A binder at this site faces a chemical problem: oily side chains lie among acidic ones, across helices and the loops beside them. Covering the oily groups releases water, but covering a carboxylate is costly unless something replaces the water it loses. The target is protein C-ets-1-like from Bilateria, possibly a single domain of it, and the binder is a nanobody.

Target sequence: MTEALKASFASWEKEQIRLNIVKDPRQWSESNVAQWLCWAIREFSLEGVTLHQFYMRGKDICSMGKESFLARAPPFMGDILWEHLEILQKGK

Starting nanobody: QVQLVESGGALVQPGGSLRLSCAASGFTYPPLLVRWYRQAPGKEREWVAGMLLYTGKTSYEDSVKGRFTISRDDARNTVYLQMNSLKPEDTAVYYCNVIVRGAYWGQGTQVTVSS

Here is the predicted structure of the unmutated complex.
């Protein structure tokens, strides 16, 4: 299941390289977080997600916990973002 | 290529039930989210129900809570919308929407609730 979900997110690697964003989301600047959100919104048509909901550094977004993260985004949209963020935090 | 085929729309009396199906094929990657939308004549398309396919988490628009249930059959790559206690205001074309890598829509299936 997790391996199949990684394939759904695979286009991020190209975007990450193009934008020179480090792999570990805990090291992302506020700008890197915004760039990740723009990709995800575009890639998955995430309705109601805005950059202002997550205007923070990667370490802050990664450390807030799932419940706090999901509360900042519309239903389902935050779940998709969180799933990718968890995959990235585990590496690979 | 990706295909989504809705079926099950019909004419039904108020208080009746229908089950809609959304059959998916051609996906290279597992779908993440399925949603049902509906559009009545002269109105904007509105969200009805949704399910995160990798967890089973569901949510419903307030006017259908308790009457509509979204479910799935992973073996058939099919998602269902069970519609009970149907009302004339539920009359619409119902659309399946799937998020995988991009958004995909079916062609719609007509539901008419009338005496």
């Amino acid at each position: 299941m997790t391996e199949a979900l990684k394939a759904s997110f695979a286009s991020w690697e190209k975007e990450q390289i193009r934008l020179n964003i480090v792999k570990d989301p805990r090291q992302w600047s506020e700008s890197n977080v915004a760039q990740w959100l723009c990709w995800a919104i575009r890639e998955f048509s995430l309705e109601g997600v805005t950059l202002h909901q997550f205007y923070m550094r990667g370490k802050d977004i990664c450390s807030m916990g799932k419940e706090s993260f999901l509360a900042r985004a519309p239903p389902f949209m935050g779940d998709i973002l969180w799933e990718h963020l968890e995959i990235l935090q585990k590496g690979k | 290529q990706v295909q989504l085929v809705e079926s099950g729309g019909a004419l039904v009396q108020p208080g009746g039930s229908l089950r809609l199906s959304c059959a998916a094929s051609g996906f290279t990657y597992p779908p993440l989210l399925v949603r049902w939308y509906r559009q009545a004549p002269g109105k904007e398309r509105e969200w009805v129900a949704g399910m995160l396919l990798y967890t089973g988490k569901t949510s419903y628009e307030d006017s259908v809570k308790g009457r509509f249930t979204i479910s799935r059959d992973d073996a058939r790559n099919t998602v269902y919308l069970q519609m009970n206690s149907l009302k004339p205001e539920d009359t619409a074309v119902y659309y399946c929407n799937v998020i995988v890598r991009g958004a995909y829509w079916g062609q719609g299936t007509q539901v008419t609730v009338s005496s």

All structures and binding effects here come from computer modelling, not from measurement. Residues are numbered sequentially along each chain, without an antibody numbering scheme. Each design is made from and compared with the template, meaning the best design so far.

At the start, the binder's CDR1 lies against target A4, A7, S8, F9, F44, F76 and I80, its CDR2 against target L5, F76, D79 and E83, and its CDR3 against target S8, E43 and F44. Binder R35, K57 and R101 form salt bridges with target E47, D79 and E43, respectively.

Problem: How does M51L+T58Y alter the interaction between binder and target?

Solution: The predicted interaction is diminished. Both CDR2 positions only graze target F76, before and after mutation. The changes appear in CDR1, where binder Y29 gains target E3 and A4, binder L32 trades target S8 for A4, and binder P30 loses A4. This suggests an indirect shift of the loop, though the contacts do not explain why it is unfavorable. The starting nanobody remains the template.

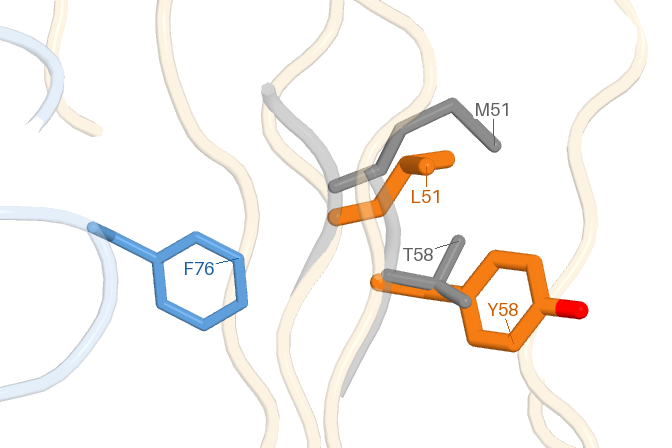
M51L+T58Y beside target F76, with old side chains in gray, new ones in orange and target residues in blue. Only one of the repeated predictions is pictured each time, with dashes for its possible hydrogen bonds; the text follows the consensus of the predictions, so the two can differ.

Problem: Does P30F+S59M help or hurt?

Solution: It helps predicted binding greatly. In CDR1, F30 keeps proline's contact with target A4 and its backbone hydrogen bond to target S8. In CDR2, M59 reaches target P75 as well as F76, whereas serine meets only F76. Binder L32 loses target S8. The larger side chains plausibly bury more nonpolar surface, but their contributions cannot be separated. Both mutations enter the template.

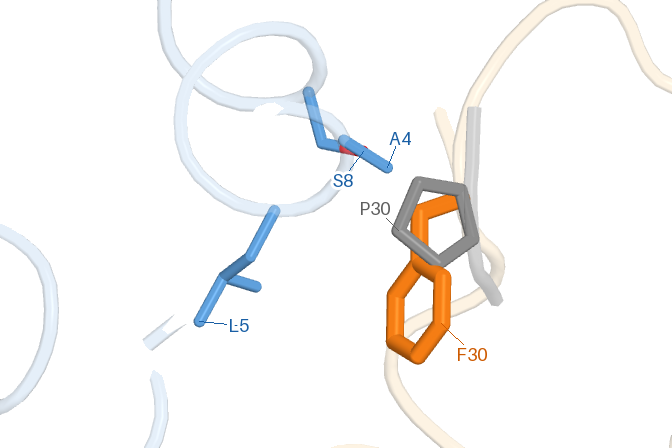
P30F with target A4, L5 and S8.

Problem: The claim is that Y54F makes a better binder than the template. Agree or disagree?

Solution: Agree, it is predicted to bind better. This CDR2 ring rests against target L5 and E83 in either form. Removing the hydroxyl gives up a hydrogen bond to the backbone of target D79 and adds contact with target I80. Nonpolar packing seems to be worth more here than that bond. F54 is carried forward.

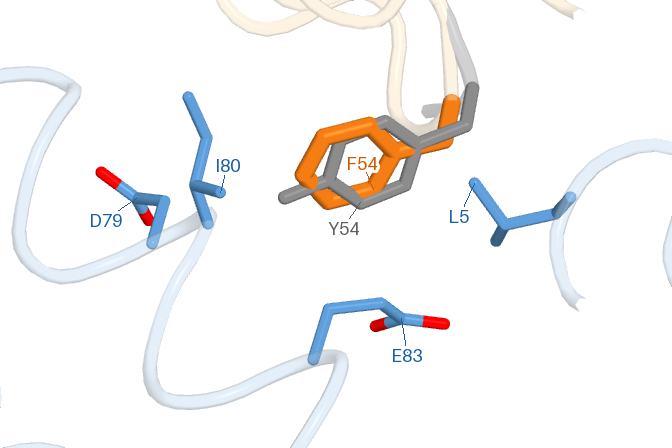
Y54F with target L5, D79, I80 and E83.

Problem: What does Y29H+M59S do to the interaction?

Solution: It weakens the modelled interaction. H29 in CDR1 retains tyrosine's contacts with target A7 and S8, while S59 keeps target F76 but no longer reaches P75. That loss is a plausible cause, although the smaller, more polar ring at binder position 29 may also matter. Neither mutation is kept.

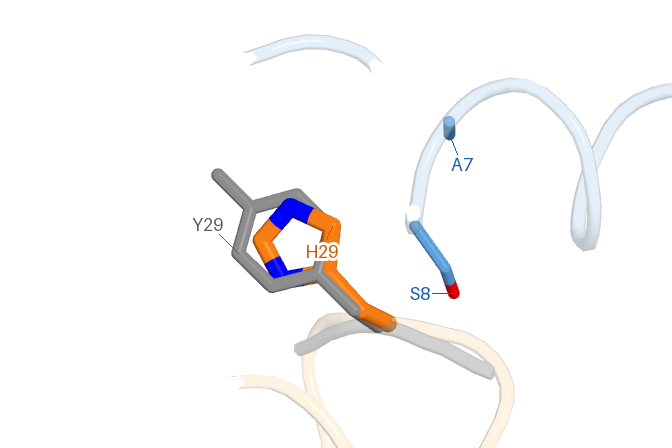
Y29H with target A7 and S8.

Problem: Does Y29W+F30P+L52F+A103L help or hurt?

Solution: It hurts predicted binding badly. W29 has no lasting contact in place of tyrosine's with target A7 and S8. P30 meets only target T2, whereas the template's F30 covers target M1, A4 and L5 and makes a backbone hydrogen bond to S8. In CDR2, F52 adds target I80 and E83 to leucine's F76 and D79, while position 103 in CDR3 stays peripheral.

Elsewhere, binder T28, L32 and R101 gain contacts near the target's N-terminus, but binder L32 and L33 both lose target I80, and L32 also loses target F9. Disturbed CDR1 packing may outweigh the gains. The template stands.

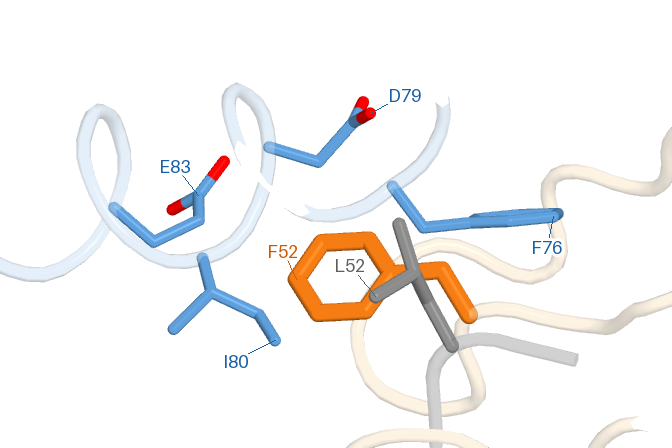
L52F with target F76, D79, I80 and E83.

Problem: F30I+L52V+I99K+V100T is said to improve on the template. Agree or disagree?

Solution: Agree, its computed binding is better. In CDR3, I99 lies against target F44, whereas K99 hydrogen-bonds to the backbone of target F44 and S45 and touches M77. Lysine suits such a spot in principle, with a hydrocarbon stem for packing and an ammonium tip for carbonyl oxygens. I30 keeps target A4 and L5 but loses M1 and the bond to S8. V52 retains target F76 and D79, and position 100 still only brushes target F44.

Binder R35 and R101 gain target F76 and F44, respectively, while binder L32 loses target F9 and binder G102 loses its backbone bond to target E43. No single mutation can take the credit, and all four join the template.

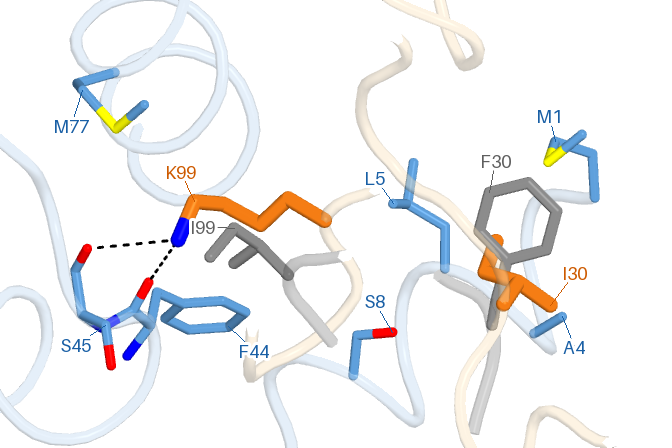
F30I+I99K with target M1, A4, L5, S8, F44, S45 and M77.

Problem: How does L33G+R35V+G50D+R101P change the interaction?

Solution: The predicted interaction is greatly diminished, and the binder cannot be placed reliably. In the template, L33 and R35 of CDR1 touch target F76, and binder R35 and R101 pair with target E47 and E43. The mutations remove the leucine side chain and both positive charges, and add an acid in CDR2 near target F76. Any of these could be costly on an oily, acidic surface. None is retained.

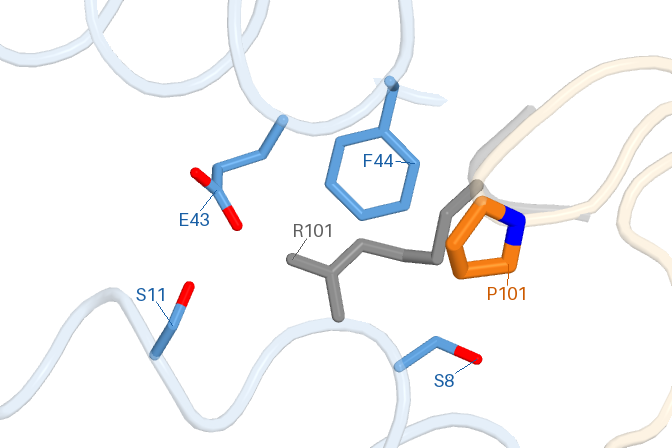
R101P, laid onto the template's pose, with target S8, S11, E43 and F44.

Problem: Does L33F+F54Y+T100D+R101L help or hurt?

Solution: It hurts severely in the prediction, leaving no trustworthy arrangement from which to read new contacts. L101 cannot reproduce arginine's salt bridge to target E43, and D100 brings negative charge to a position near target F44. F33 enlarges a side chain already against target F76, and Y54 restores a hydroxyl that is disfavored when compared alone. The blame may be shared, and the template is unchanged.

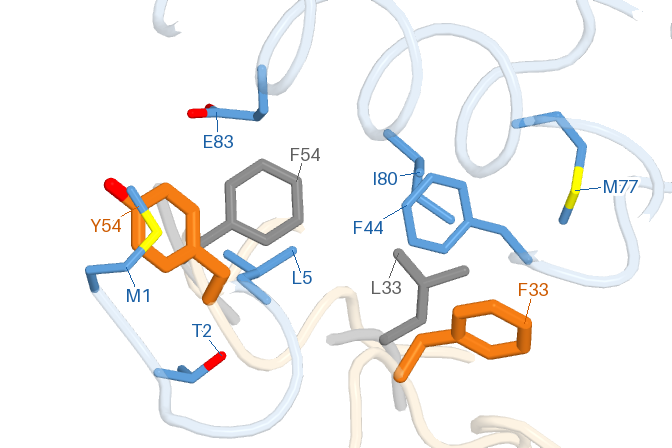
F54Y+L33F with target M1, T2, L5, F44, M77, I80 and E83.

Problem: The claim is that R35Y+M51Y+K99N+R101Y outperforms the template. Agree or disagree?

Solution: Disagree; it is expected to bind far worse, and its position on the target is uncertain. Three positive charges disappear, including the partners of target E47 and E43. Asparagine may also be too short to reach the backbone of target F44 and S45 as lysine does, while Y51 adds bulk where methionine hardly meets target F76. Lost charge pairing is a reasonable inference. The design is set aside.

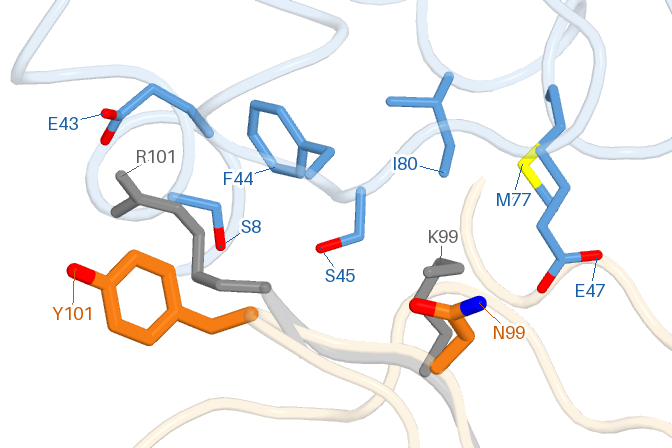
K99N+R101Y, laid onto the template's pose, with target S8, E43, F44, S45, E47, M77 and I80.

Problem: How does L32A alter the interaction?

Solution: The computed interaction is much weaker. Alanine at this CDR1 position still touches target F44, but other contacts shift. Binder Y29 loses target S8, binder F54 loses target D79, and binder K99 loses its hydrogen bond to target F44. New contacts from binder T55 to target E83, and from K99 to target S45 and E47, do not compensate. Leucine's bulk probably helps seat the wider interface, and L32 stays.

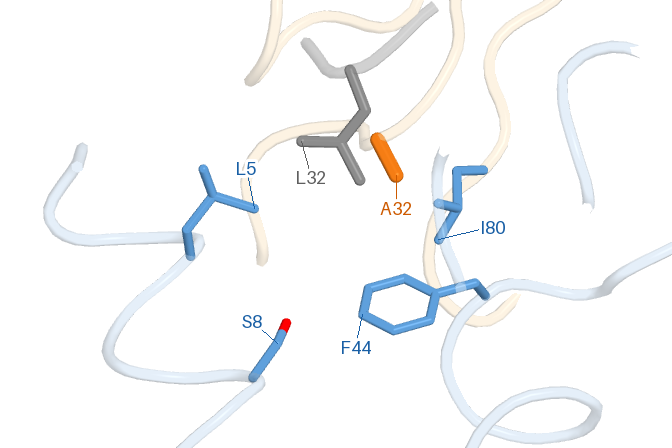
L32A with target L5, S8, F44 and I80.

Problem: Does Y29I help or hurt?

Solution: It hurts predicted binding a great deal. Tyrosine lies across target A7 and S8, whereas isoleucine only skims S8, and neighboring binder I30 loses target L5. A broad, long ring seems to cover these small helix residues better than a branched aliphatic group does. The template keeps Y29.

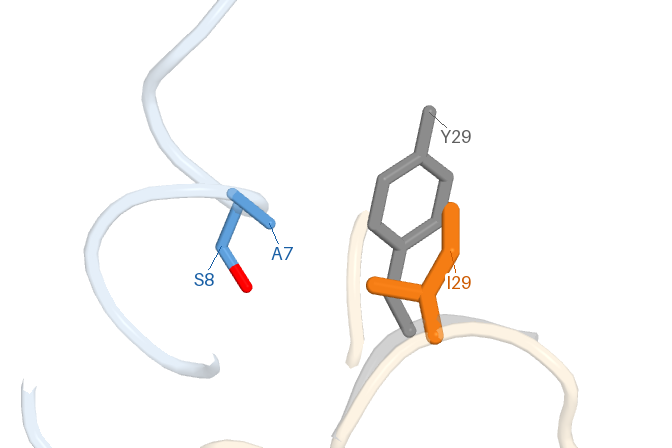
Y29I with target A7 and S8.

Problem: I30P+M59S is said to be a better binder than the template. Agree or disagree?

Solution: Disagree; modelled binding is far worse. P30 holds target A4 but loses L5, S59 holds target F76 but loses P75, and binder Y29 slips off target S8. Restoring these starting residues appears to uncover nonpolar surface in two places, with the cost of each unresolved. I30 and M59 remain.

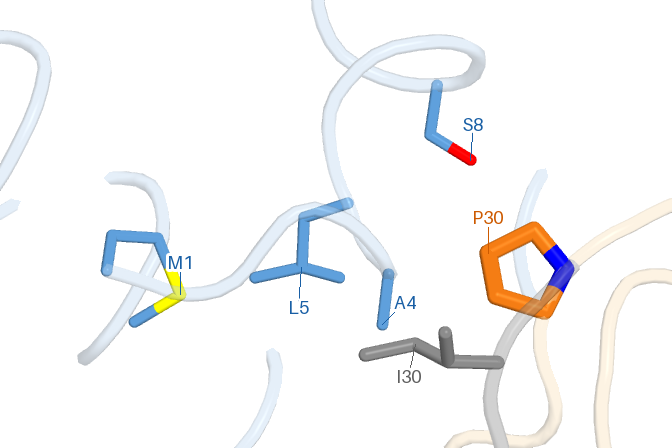
I30P with target M1, A4, L5 and S8.

Problem: What effect does G50Y+F54L have on the interaction?

Solution: The predicted interaction falls sharply, with no dependable bound geometry. Tyrosine may crowd the place where binder G50 just brushes target F76. Leucine may also fail to span target L5, D79, I80 and E83 as the F54 ring does. Either CDR2 mutation could be responsible, and both are dropped.

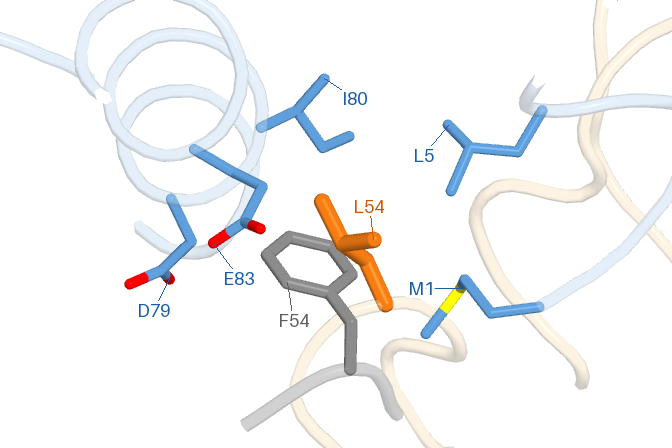
F54L with target M1, L5, D79, I80 and E83.

Problem: Does L32S+M51L help or hurt?

Solution: It hurts computed binding heavily, and the complex is too uncertain to interpret. Small, polar serine replaces the leucine against target F44, while binder position 51 has only a glancing contact with target F76 in the template. The result echoes L32A, but M51L also appears in an earlier unfavorable design and cannot be cleared. Neither goes forward.

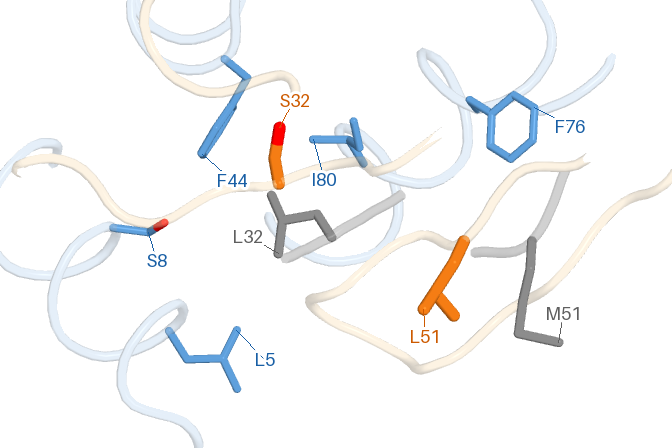
L32S+M51L with target L5, S8, F44, F76 and I80.

Problem: The claim is that L33W improves on the template. Agree or disagree?

Solution: Disagree; it is predicted to bind far worse, without settling convincingly on the target. Binder L33 sits against target F76, and the much larger, rigid indole probably does not fit the same space. Extra nonpolar surface is useful only where there is room for it. L33 is retained.

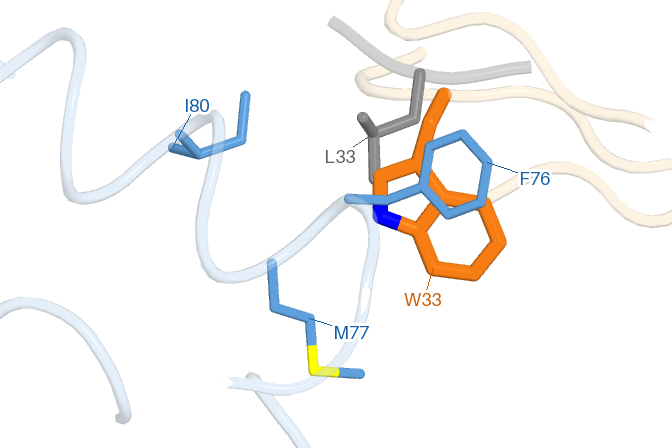
L33W with target F76, M77 and I80.

Problem: How does R101Y change the interaction?

Solution: The modelled interaction is greatly reduced. Arginine in CDR3 forms a salt bridge with target E43 and leans on target F44. Tyrosine still touches E43 and gains a backbone hydrogen bond to target S45, but gives up both the charge pair and F44. A neutral contact seems a poor substitute beside this acid, and R101 stays.

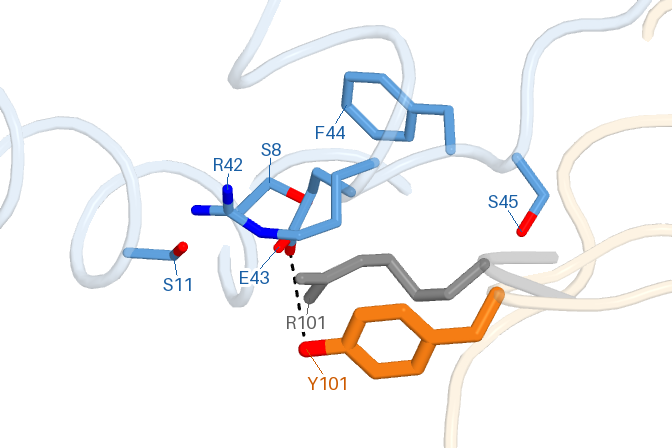
R101Y with target S8, S11, R42, E43, F44 and S45.

Problem: Does M59W help or hurt?

Solution: It hurts predicted binding severely, and no reliable docking emerges. Flexible methionine can follow the target loop at P75 and F76, while tryptophan may be too wide and stiff. Since serine falls short of P75, this CDR2 position appears to need reach without much bulk. The template keeps M59.

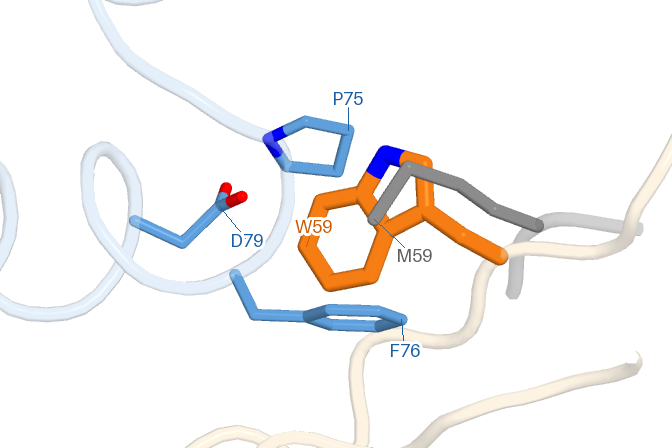
M59W with target P75, F76 and D79.

Problem: I30N+L33D is said to bind better than the template. Agree or disagree?

Solution: Disagree; expected binding is far worse, and the new contacts cannot be assigned with confidence. In the template, I30 covers target A4 and L5, and L33 meets target F76. An amide and a carboxylate would probably pay to shed water against these nonpolar side chains, though their separate costs are unknown. Neither mutation is adopted.

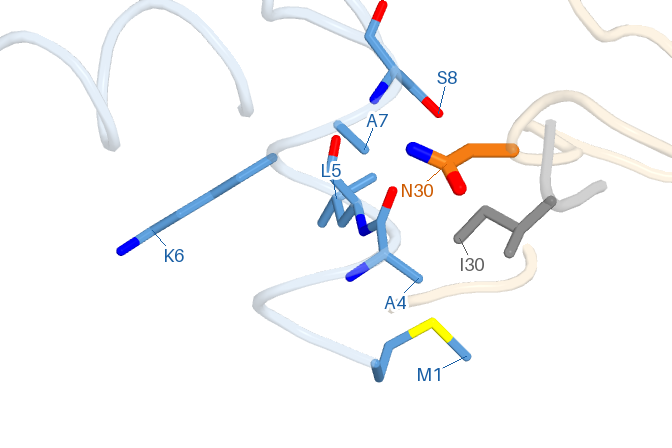
I30N, laid onto the template's pose, with target M1, A4, L5, K6, A7 and S8.

The best design overall carries P30I+L52V+Y54F+S59M+I99K+V100T relative to the start. It is predicted to bind far better than the starting nanobody, and its interface is modelled with confidence.

Final sequence: QVQLVESGGALVQPGGSLRLSCAASGFTYIPLLVRWYRQAPGKEREWVAGMVLFTGKTMYEDSVKGRFTISRDDARNTVYLQMNSLKPEDTAVYYCNVKTRGAYWGQGTQVTVSS

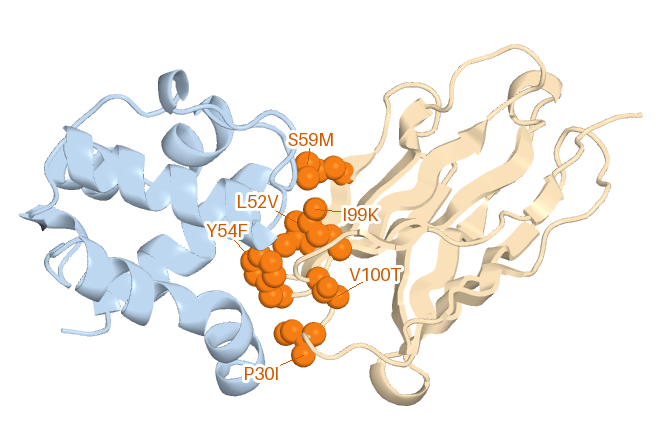
The whole final complex, with the target in pale blue, the binder in pale orange and side chains that differ from the start as orange spheres.

The predictions favor a binder with closely sized nonpolar side chains. Single mutations give the firmest evidence. They favor tyrosine over isoleucine at binder position 29, across target A7 and S8, and leucine over alanine at 32, against target F44. They also favor leucine over tryptophan at 33, beside target F76, phenylalanine over tyrosine at 54, by target L5 and I80, and methionine over tryptophan at 59, along target P75 and F76. Isoleucine or phenylalanine at binder position 30 and valine at 52 have support only in combinations.

The predictions also favor positive partners for the target's acids and backbone oxygens. Binder R101 at target E43 is the clearest case, while binder R35 at target E47 and binder K99 at the backbone of target F44 and S45 are supported by grouped mutations. Binder K57 pairs with target D79 and framework W47 covers target F76, although neither is varied. The changes to avoid are removing those positive charges, crowding target F76 with larger rings, shrinking binder positions 29 or 32, and placing small polar or acidic side chains against the target's oily surface.